# A minibinder against the strand edge of an Lrp/AsnC regulator

The surface covered by the binder consists of an exposed β-strand near the target's C-terminus, the tail that follows it, and the start of a neighbouring helix. The target is an Lrp/AsnC family transcriptional regulator from the Rhizobium/Agrobacterium group. All structures and binding effects here are computed rather than measured, and may be mistaken.

Target sequence: MKPIFVQLRCAPGKTYEVADAIYKTELVSELYSTSGDWDLLLKIYLPEGEEIGKFVNEKIASIAGIERSLTTLTFTAF

Starting binder, 90 residues: SFSPEIRREIEELARQLAAELGISLEEARRIVERLVRKAKDKPPGTYVIALIDKDGNIIEYEEPAEDGGPIKVPIPEDAVVMLIIHFPSR

Here is the predicted structure of the unmutated complex.
């Protein structure tokens, strides 16, 4: 099972409200407050073979106070 | 051709990409396969990075994984997906 990573930029003063809303979804494995161009970093584990990733993306993206999101998907072959 | 393990990873990444961009699985698979082959054809440890906007425009970078340092590529303001693909050295 592979994680995806989502970085969020929040409207000024909205980072705590956004983080609380994300936390309450119980869909995110790890949530971090960050500095720089992004305010939050999300780590999300998606079950293999399910479209839960689309559901999670739509649920997160609907939260008021998010100005931008960037989803990072990784492939590492050994 | 790709091993069964690599093929499975390509399929999983393609499903994710299709969902994120709202494109067909077949189109997403073609993008992912091209990028994975590009990465496979480079020296081990090279990162192939694709930044994709909501209109499907793709900007690609290649970054050597020197000393395990951070990946320093420009991220366009309108990018919505970043793909990071590599075959590690040992």
């Amino acid at each position: 099972m592979k994680p995806i990573f989502v970085q969020l930029r929040c409207a000024p003063g909205k980072t705590y409200e956004v983080a609380d809303a994300i936390y309450k979804t119980e869909l995110v494995s790890e949530l971090y407050s960050t500095s720089g161009d992004w305010d939050l970093l999300l780590k999300i584990y998606l079950p293999e073979g399910e479209e839960i990733g689309k559901f999670v993306n739509e649920k997160i993206a609907s939260i008021a106070g998010i100005e931008r999101s960037l989803t990072t998907l990784t492939f590492t072959a050994f | 051709s790709f091993s069964p393990e690599i093929r499975r990873e390509i399929e999983e990444l393609a499903r994710q990409l299709a969902a994120e961009l709202g494109i067909s699985l077949e189109e997403a698979r073609r993008i992912v396969e091209r990028l994975v082959r590009k990465a496979k054809d480079k020296p081990p440890g090279t990162y192939v990075i694709a930044l994709i906007d909501k209109d499907g425009n793709i900007i690609e970078y290649e970054e050597p994984a020197e000393d395990g340092g951070p990946i320093k590529v420009p991220i366009p303001e309108d990018a919505v997906v970043m793909l990071i693909i590599h075959f590690p050295s040992r």

The binder's strand 3 pairs with the target's strand, making backbone hydrogen bonds from binder V80, M82, I84 and H86 to target T71, L73, F75 and A77. The binder's helix 1 lies across target L73 and F75. Substitutions always refer to the binder. Each variant is built on and compared with the reference, the best design up to that point, which is initially the starting binder.

## Strand 3 and its flanking loops

I would call P88→S a predicted winner for binding the target. In the loop after strand 3, proline rests against target T76, whereas serine makes a backbone hydrogen bond with target A77 and lies against F78. Proline has no amide hydrogen and restricts the backbone, so replacing it probably lets the pairing run further. This variant becomes the reference.

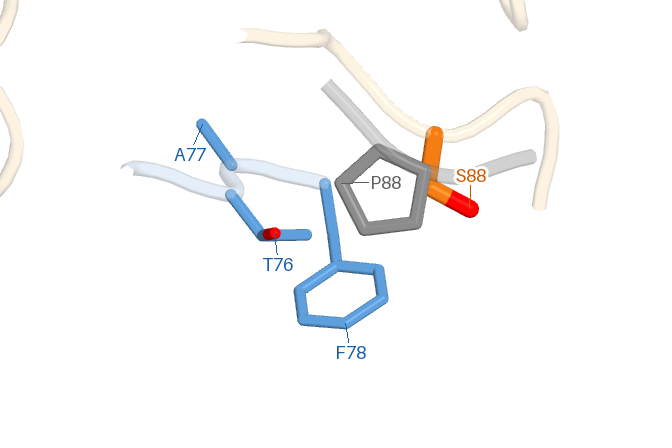
P88→S beside target T76, A77 and F78, with the old side chain gray, the new one orange and target residues blue. In every panel, a dashed line is a polar contact in that particular model; only those that persist from model to model count as bonds in the text.

Under L21→A and S88→R, the predicted affinity hardly moves. Position 21, in helix 1, has no lasting target contact with either side chain. Arginine keeps the backbone bond to target A77 and the contact with F78, and also reaches T76. The extra reach brings no evident benefit in this combination, and the reference stands.

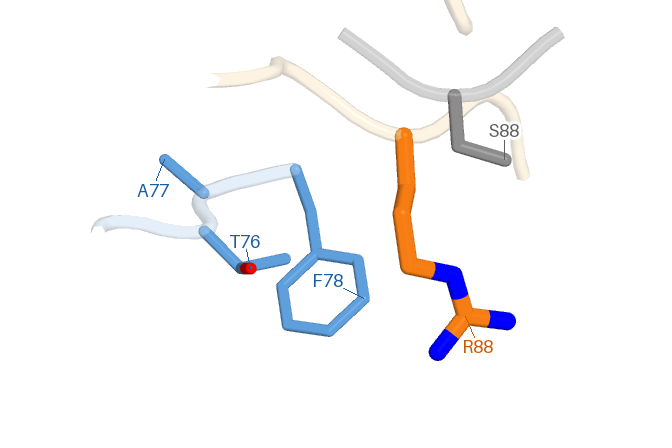
S88→R with target T76, A77 and F78.

Introduced together, A19→H, M82→F and R90→Y are a large setback for predicted binding. In the reference, binder A19 sits against target G53, M82 lies over target L70 and T72 in the paired strand, and the terminal R90 grazes target F78. The variant cannot be placed reliably on the target. Rigid rings at 19 or 82 may crowd closely fitted sites, but the substitution responsible cannot be identified.

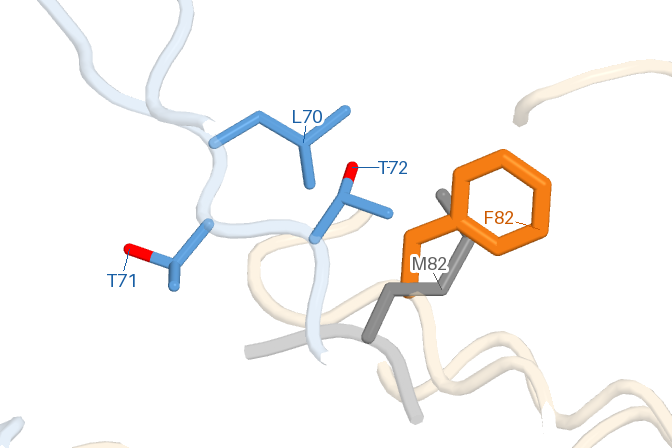
M82→F with target L70, T71 and T72.

If the binder undergoes E77→I and V80→E, its complex is expected to form about as readily. In the loop before strand 3, isoleucine gives up the salt bridges to target R9 and R68 and only brushes R68. Glutamate at 80 preserves the backbone bond to target T71. The salt bridges may be worth little, as is common for solvent-exposed ion pairs, although compensation between the substitutions is possible.

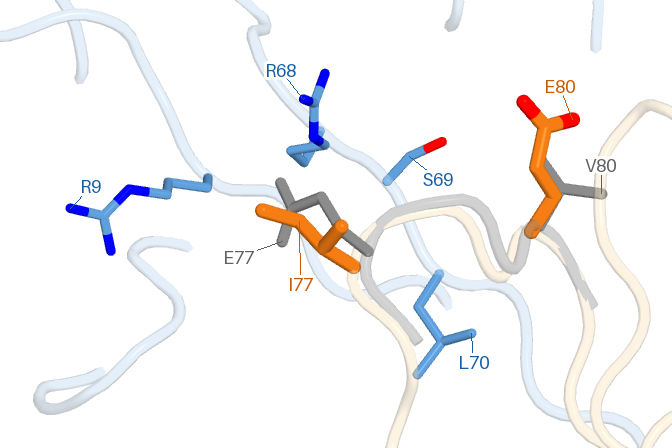
V80→E and E77→I with target R9, R68, S69 and L70.

S88→A renders the binder neither more nor less potent in the prediction. Alanine retains both the backbone bond to target A77 and the contact with F78, so the serine hydroxyl appears dispensable. The comparable behaviour of serine, alanine and arginine suggests that the earlier gain came from freeing the backbone of proline. The reference keeps serine.

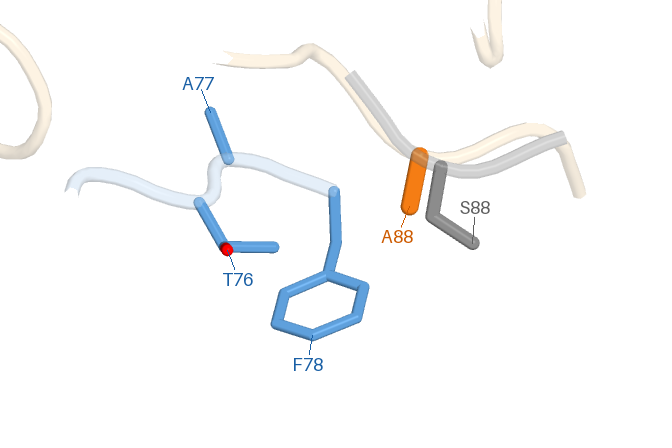
S88→A with target T76, A77 and F78.

I would rate G22→D, E77→Q and L83→P a heavy predicted loss for binding. No dependable complex emerges. Binder G22, just after helix 1, has no persistent target contact in the reference, and the salt bridges of E77 have already been removed without evident harm. Suspicion therefore falls on position 83, where leucine contacts target L73 and proline could distort the middle of strand 3. Losing a flexible glycine could also disturb the fold.

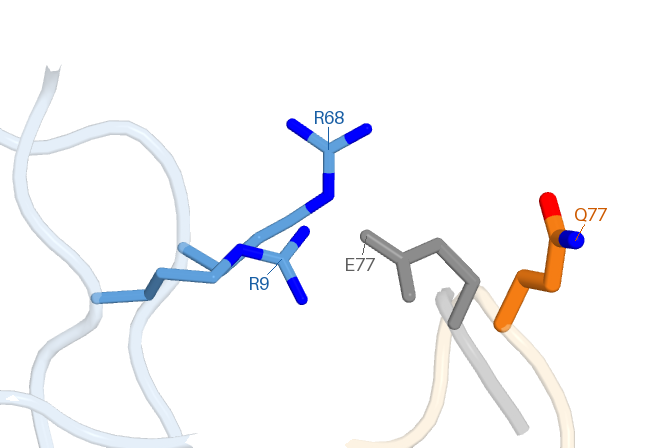
E77→Q with target R9 and R68, the variant superimposed on the pose of the earlier design.

## Helix 1 and the paired strand

Under L13→M, R15→H and E20→L, all in helix 1, the predicted affinity rises. Methionine keeps the contacts with target L73 and F75 and adds T74. Histidine skims target E51, much as arginine skimmed E50. Leucine at 20 trades the glutamate's hydrogen bonds to target N57 and T71 for packing against G53, T71 and L73, with a backbone bond to N57. Binder I10 also gains contact with target F75, and binder Q16 bonds to the backbone of target E50.

Better nonpolar coverage around target L73 is a plausible explanation, though no single substitution can be credited. All three pass into the new reference.

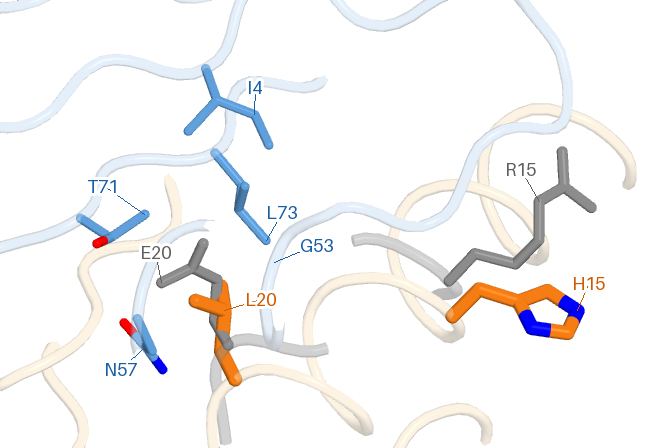
E20→L and R15→H with target I4, G53, N57, T71 and L73.

Introduced into this binder, L83→V is a neutral change for predicted binding. The shorter side chain only just reaches target L73, which binder L17 now contacts. Binder Q16 loses its bonds to the backbone of target E50 and I52 and settles against G49. Valine suits a β-strand, and neighbouring residues may make up for its smaller size. The reference retains leucine.

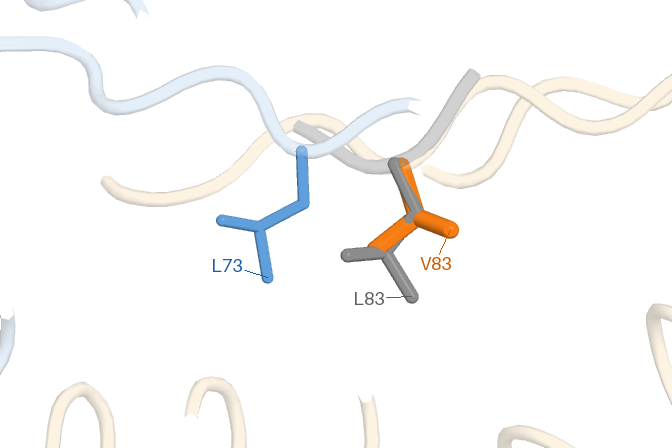
L83→V with target L73.

If the binder undergoes E9→N, A19→R and F87→V, its complex is predicted to form less readily. Asparagine replaces the salt bridge to target K2 with a hydrogen bond, while arginine rests on target E51 as alanine did. At the end of strand 3, valine makes only marginal contact with target A77 and F78, where phenylalanine fitted against A77. Other binder residues pick up target F78, but binder I10 leaves target F75. The lost charge pair and the lost ring are both possible causes.

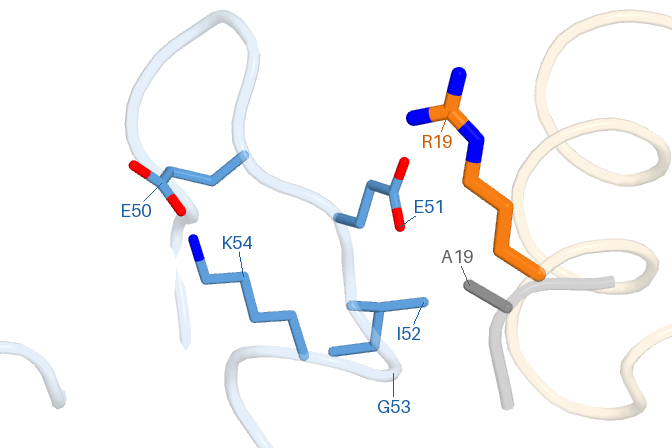
A19→R with target E50, E51, I52, G53 and K54.

A79→H, L83→P and I85→M render the binder far less potent in the prediction. In the reference, binder A79 lies at the fringe of target R68 to L70, and binder L83 and I85 contact target L73 and F75 respectively. The variant yields no credible bound arrangement. This repeats the earlier result with P83 and, since valine is tolerated there, points to backbone disruption, although proline is never tested alone.

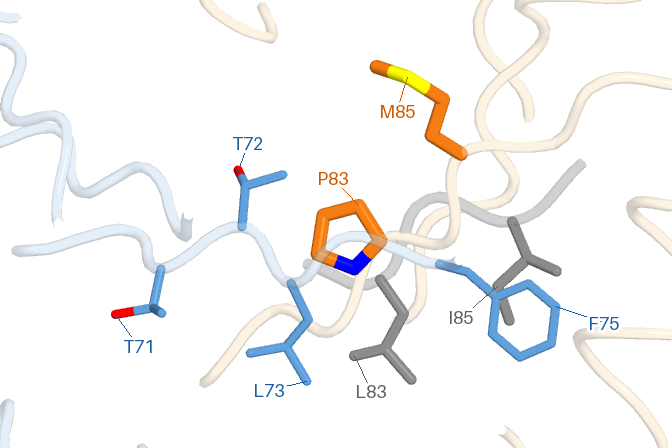
L83→P and I85→M with target T71, T72, L73 and F75.

I would call I84→V neutral for predicted binding. Removing a methyl group ends the side-chain contact with target T72 but leaves the backbone bonds to L73 and F75 intact. The pairing seems to matter more here than that small patch of packing, and the reference is unchanged.

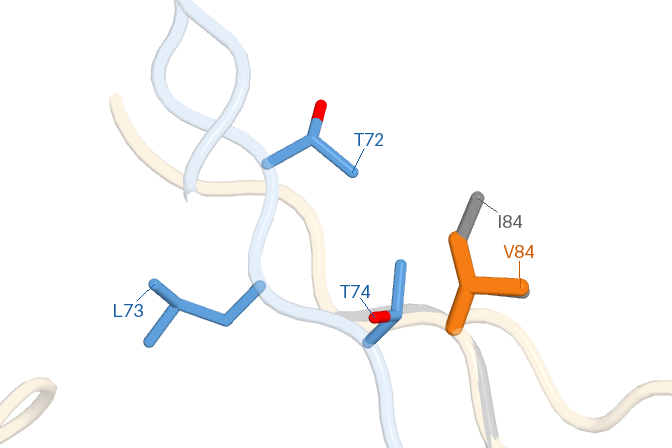
I84→V with target T72, L73 and T74.

## The surface around target F75

Under I6→F and F87→N, the computed affinity falls. Early in helix 1, the new phenylalanine contacts target A77 and F78, where isoleucine only grazed F75 and A77. Asparagine at 87 leaves target A77 for F78, and binder Q16 loses contact with target E51 and L73. A ring supplied from the helix apparently does not replace the one removed from the strand, though it could also be harmful in itself.

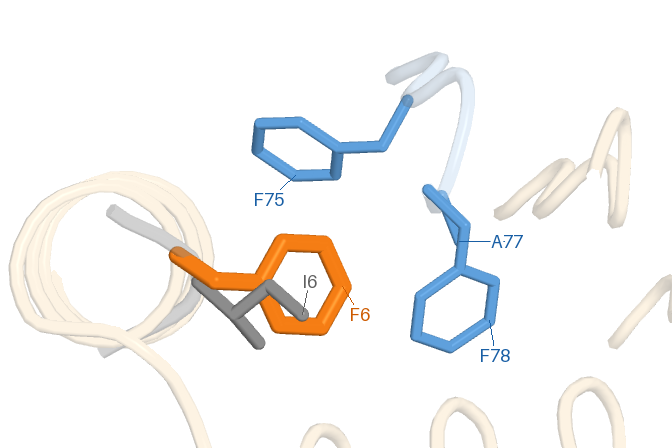
I6→F with target F75, A77 and F78.

Introduced together, E9→D, M13→Q and V80→I are a predicted setback for binding. Aspartate keeps the negative charge but is shorter, and the salt bridge to target K2 disappears. Glutamine bonds to the backbone of target T74 and still touches F75, but gives up the methionine's packing on L73 and T74. Isoleucine at 80 maintains the backbone bond to target T71. The helix substitutions are the likelier causes, as they remove an ion pair and bring an amide onto a nonpolar surface.

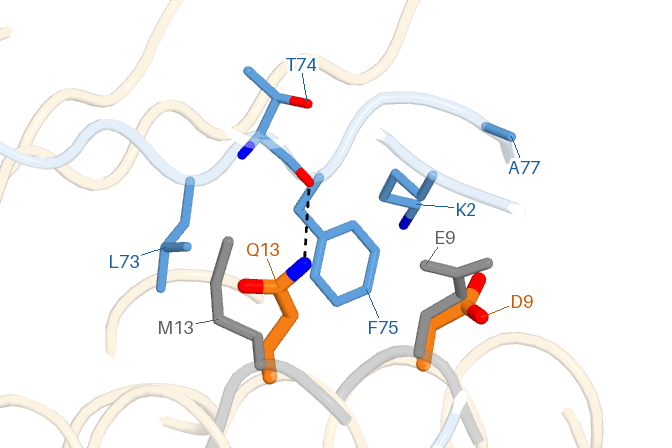
M13→Q and E9→D with target K2, L73, T74, F75 and A77.

If the binder undergoes V81→L and H86→F, both in strand 3, its complex is expected to form less readily. Leucine makes fuller contact than valine, reaching target T71 and L73. Phenylalanine preserves the backbone bonds to target F75 and A77 but loses the histidine's contact with T76. Binder Q16 also loses its bonds to the backbone of target E50 and I52. Those were lost without penalty under L83→V, so the contacts explain this decline only in part.

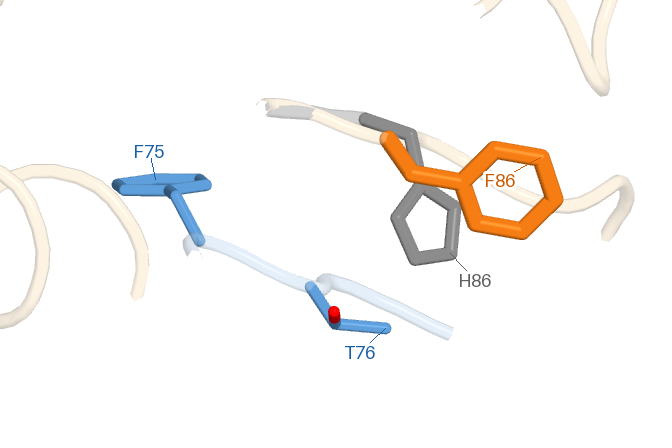
H86→F with target F75 and T76.

## Contacts near target R68 and N57

E77→K leaves the binder's predicted potency essentially unchanged. The charge reversal removes the salt bridges to target R9 and R68, while the backbone bond to R68 survives. As a lone substitution, it gives the clearest evidence that these ion pairs contribute little, perhaps because a lysine in this loop can turn toward solvent. Glutamate stays in the reference.

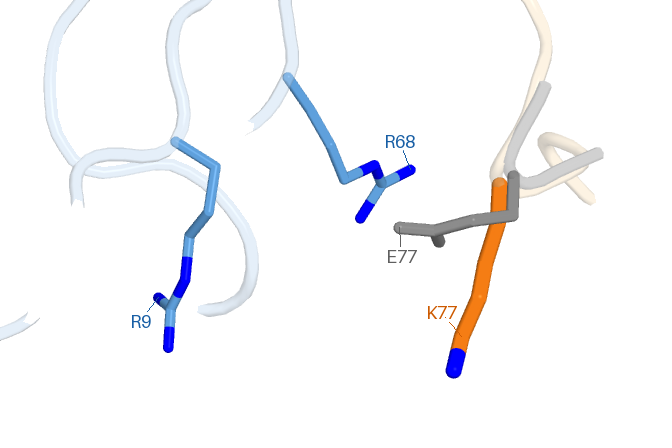
E77→K with target R9 and R68.

I would count A19→S with V80→Y a predicted gain for binding. Serine keeps the alanine's contact with target E51, adds a hydrogen bond to the backbone of G53, and bonds to N57 through its own backbone. Tyrosine retains the strand pairing with target T71 and also hydrogen-bonds to N57, which valine, glutamate and isoleucine at this position do not. Helix 1 and strand 3 thus both engage the target helix, which probably accounts for the gain. The pair is carried forward as the reference, its separate contributions unresolved.

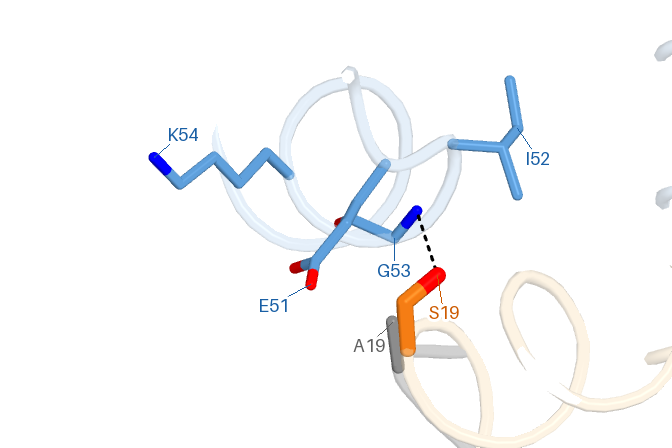
A19→S with target E51, I52, G53 and K54.

## Side chains along strand 3

Under E9→Y, I84→M and H86→F, the predicted affinity drops sharply. Tyrosine still contacts target F75 but cannot form the salt bridge to K2. Methionine reproduces the isoleucine's contacts, and phenylalanine again loses target T76. Binder I6 comes away from target F75 and A77, and binder H15 loses its bond to target E51. The backbone pairing at 84 and 86 persists, suggesting that it cannot sustain the interface without well-fitted side chains.

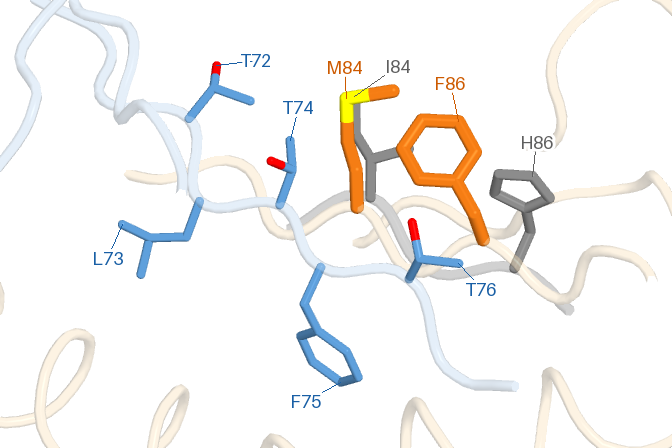
I84→M and H86→F with target T72, L73, T74, F75 and T76.

Introduced alone, F87→E is a setback for predicted binding. Phenylalanine covers target F75 and A77, whereas glutamate contacts F78 instead. Binder I6 also loses target F75, and binder H86 loses target T76. A carboxylate is a poor partner for this nonpolar patch, and the ring probably helps seat its neighbours. The declines with valine and asparagine at 87 fit the same interpretation.

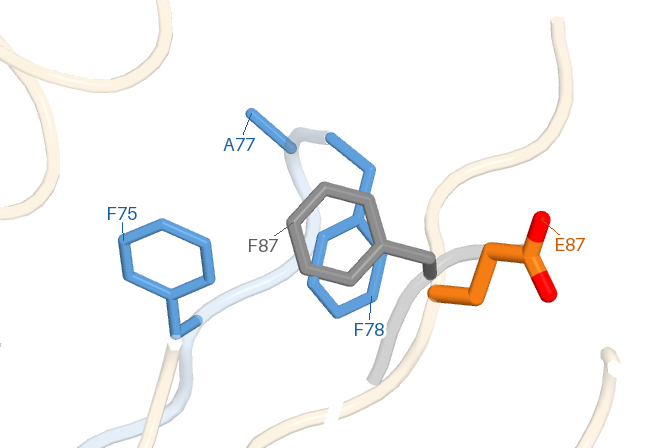
F87→E with target F75, A77 and F78.

If the binder undergoes A79→R and F87→Y, its complex is predicted to form much less readily. Alanine sits lightly beside target R68 to L70, but arginine contacts target A61, suggesting a shifted binding position. Tyrosine keeps target A77 and loses F75, while binder H15 and Q16 lose their hydrogen bonds to target E51 and I52. Either a bulky cation near target R68 or the added hydroxyl at 87 could be responsible.

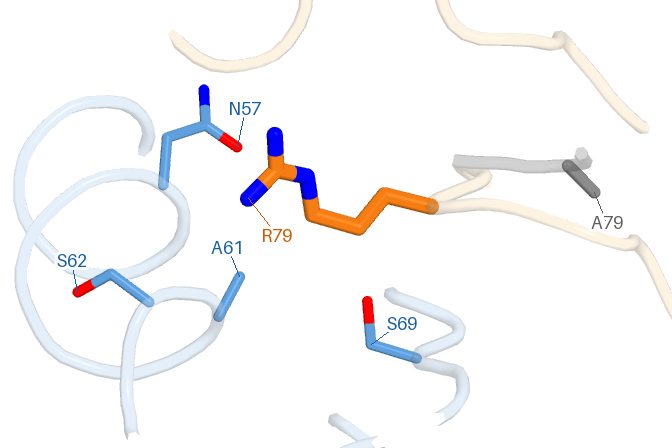
A79→R with target N57, A61, S62 and S69, the previous binder superimposed on the new pose.

## The interface as a whole

The best design overall carries L13→M, R15→H, A19→S, E20→L, V80→Y and P88→S. It is predicted to bind far better than the starting binder, and its interface is modelled with confidence.

Final binder: SFSPEIRREIEEMAHQLASLLGISLEEARRIVERLVRKAKDKPPGTYVIALIDKDGNIIEYEEPAEDGGPIKVPIPEDAYVMLIIHFSSR

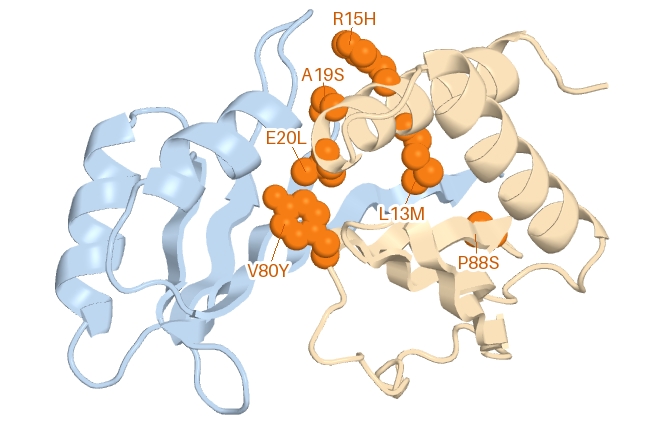
The final complex, with the target pale blue, the binder pale orange and side chains that differ from the start shown as orange spheres.

The predictions favor an uninterrupted strand paired with target T71 to A77 through binder positions 80, 82, 84 and 86, extended by a non-proline residue at 88. Over target L73, F75 and A77 they favor nonpolar side chains, namely binder M13, L20, I85 and F87, with F87 supported by a single substitution. Toward the target helix they favor hydrogen-bonding groups, with a small serine at 19 and a long tyrosine at 80 addressing target G53 and N57. Valine suffices at binder 83 or 84, and the charge at 77 appears to matter little.

The predictions argue against a charged replacement for binder F87. They also count against proline at 83, phenylalanine at 86, bulky side chains at 19 or 79, and loss of the binder glutamate at 9 that pairs with target K2. Each of these accompanies a predicted decline wherever it appears, but always alongside other substitutions, so its individual cost remains uncertain.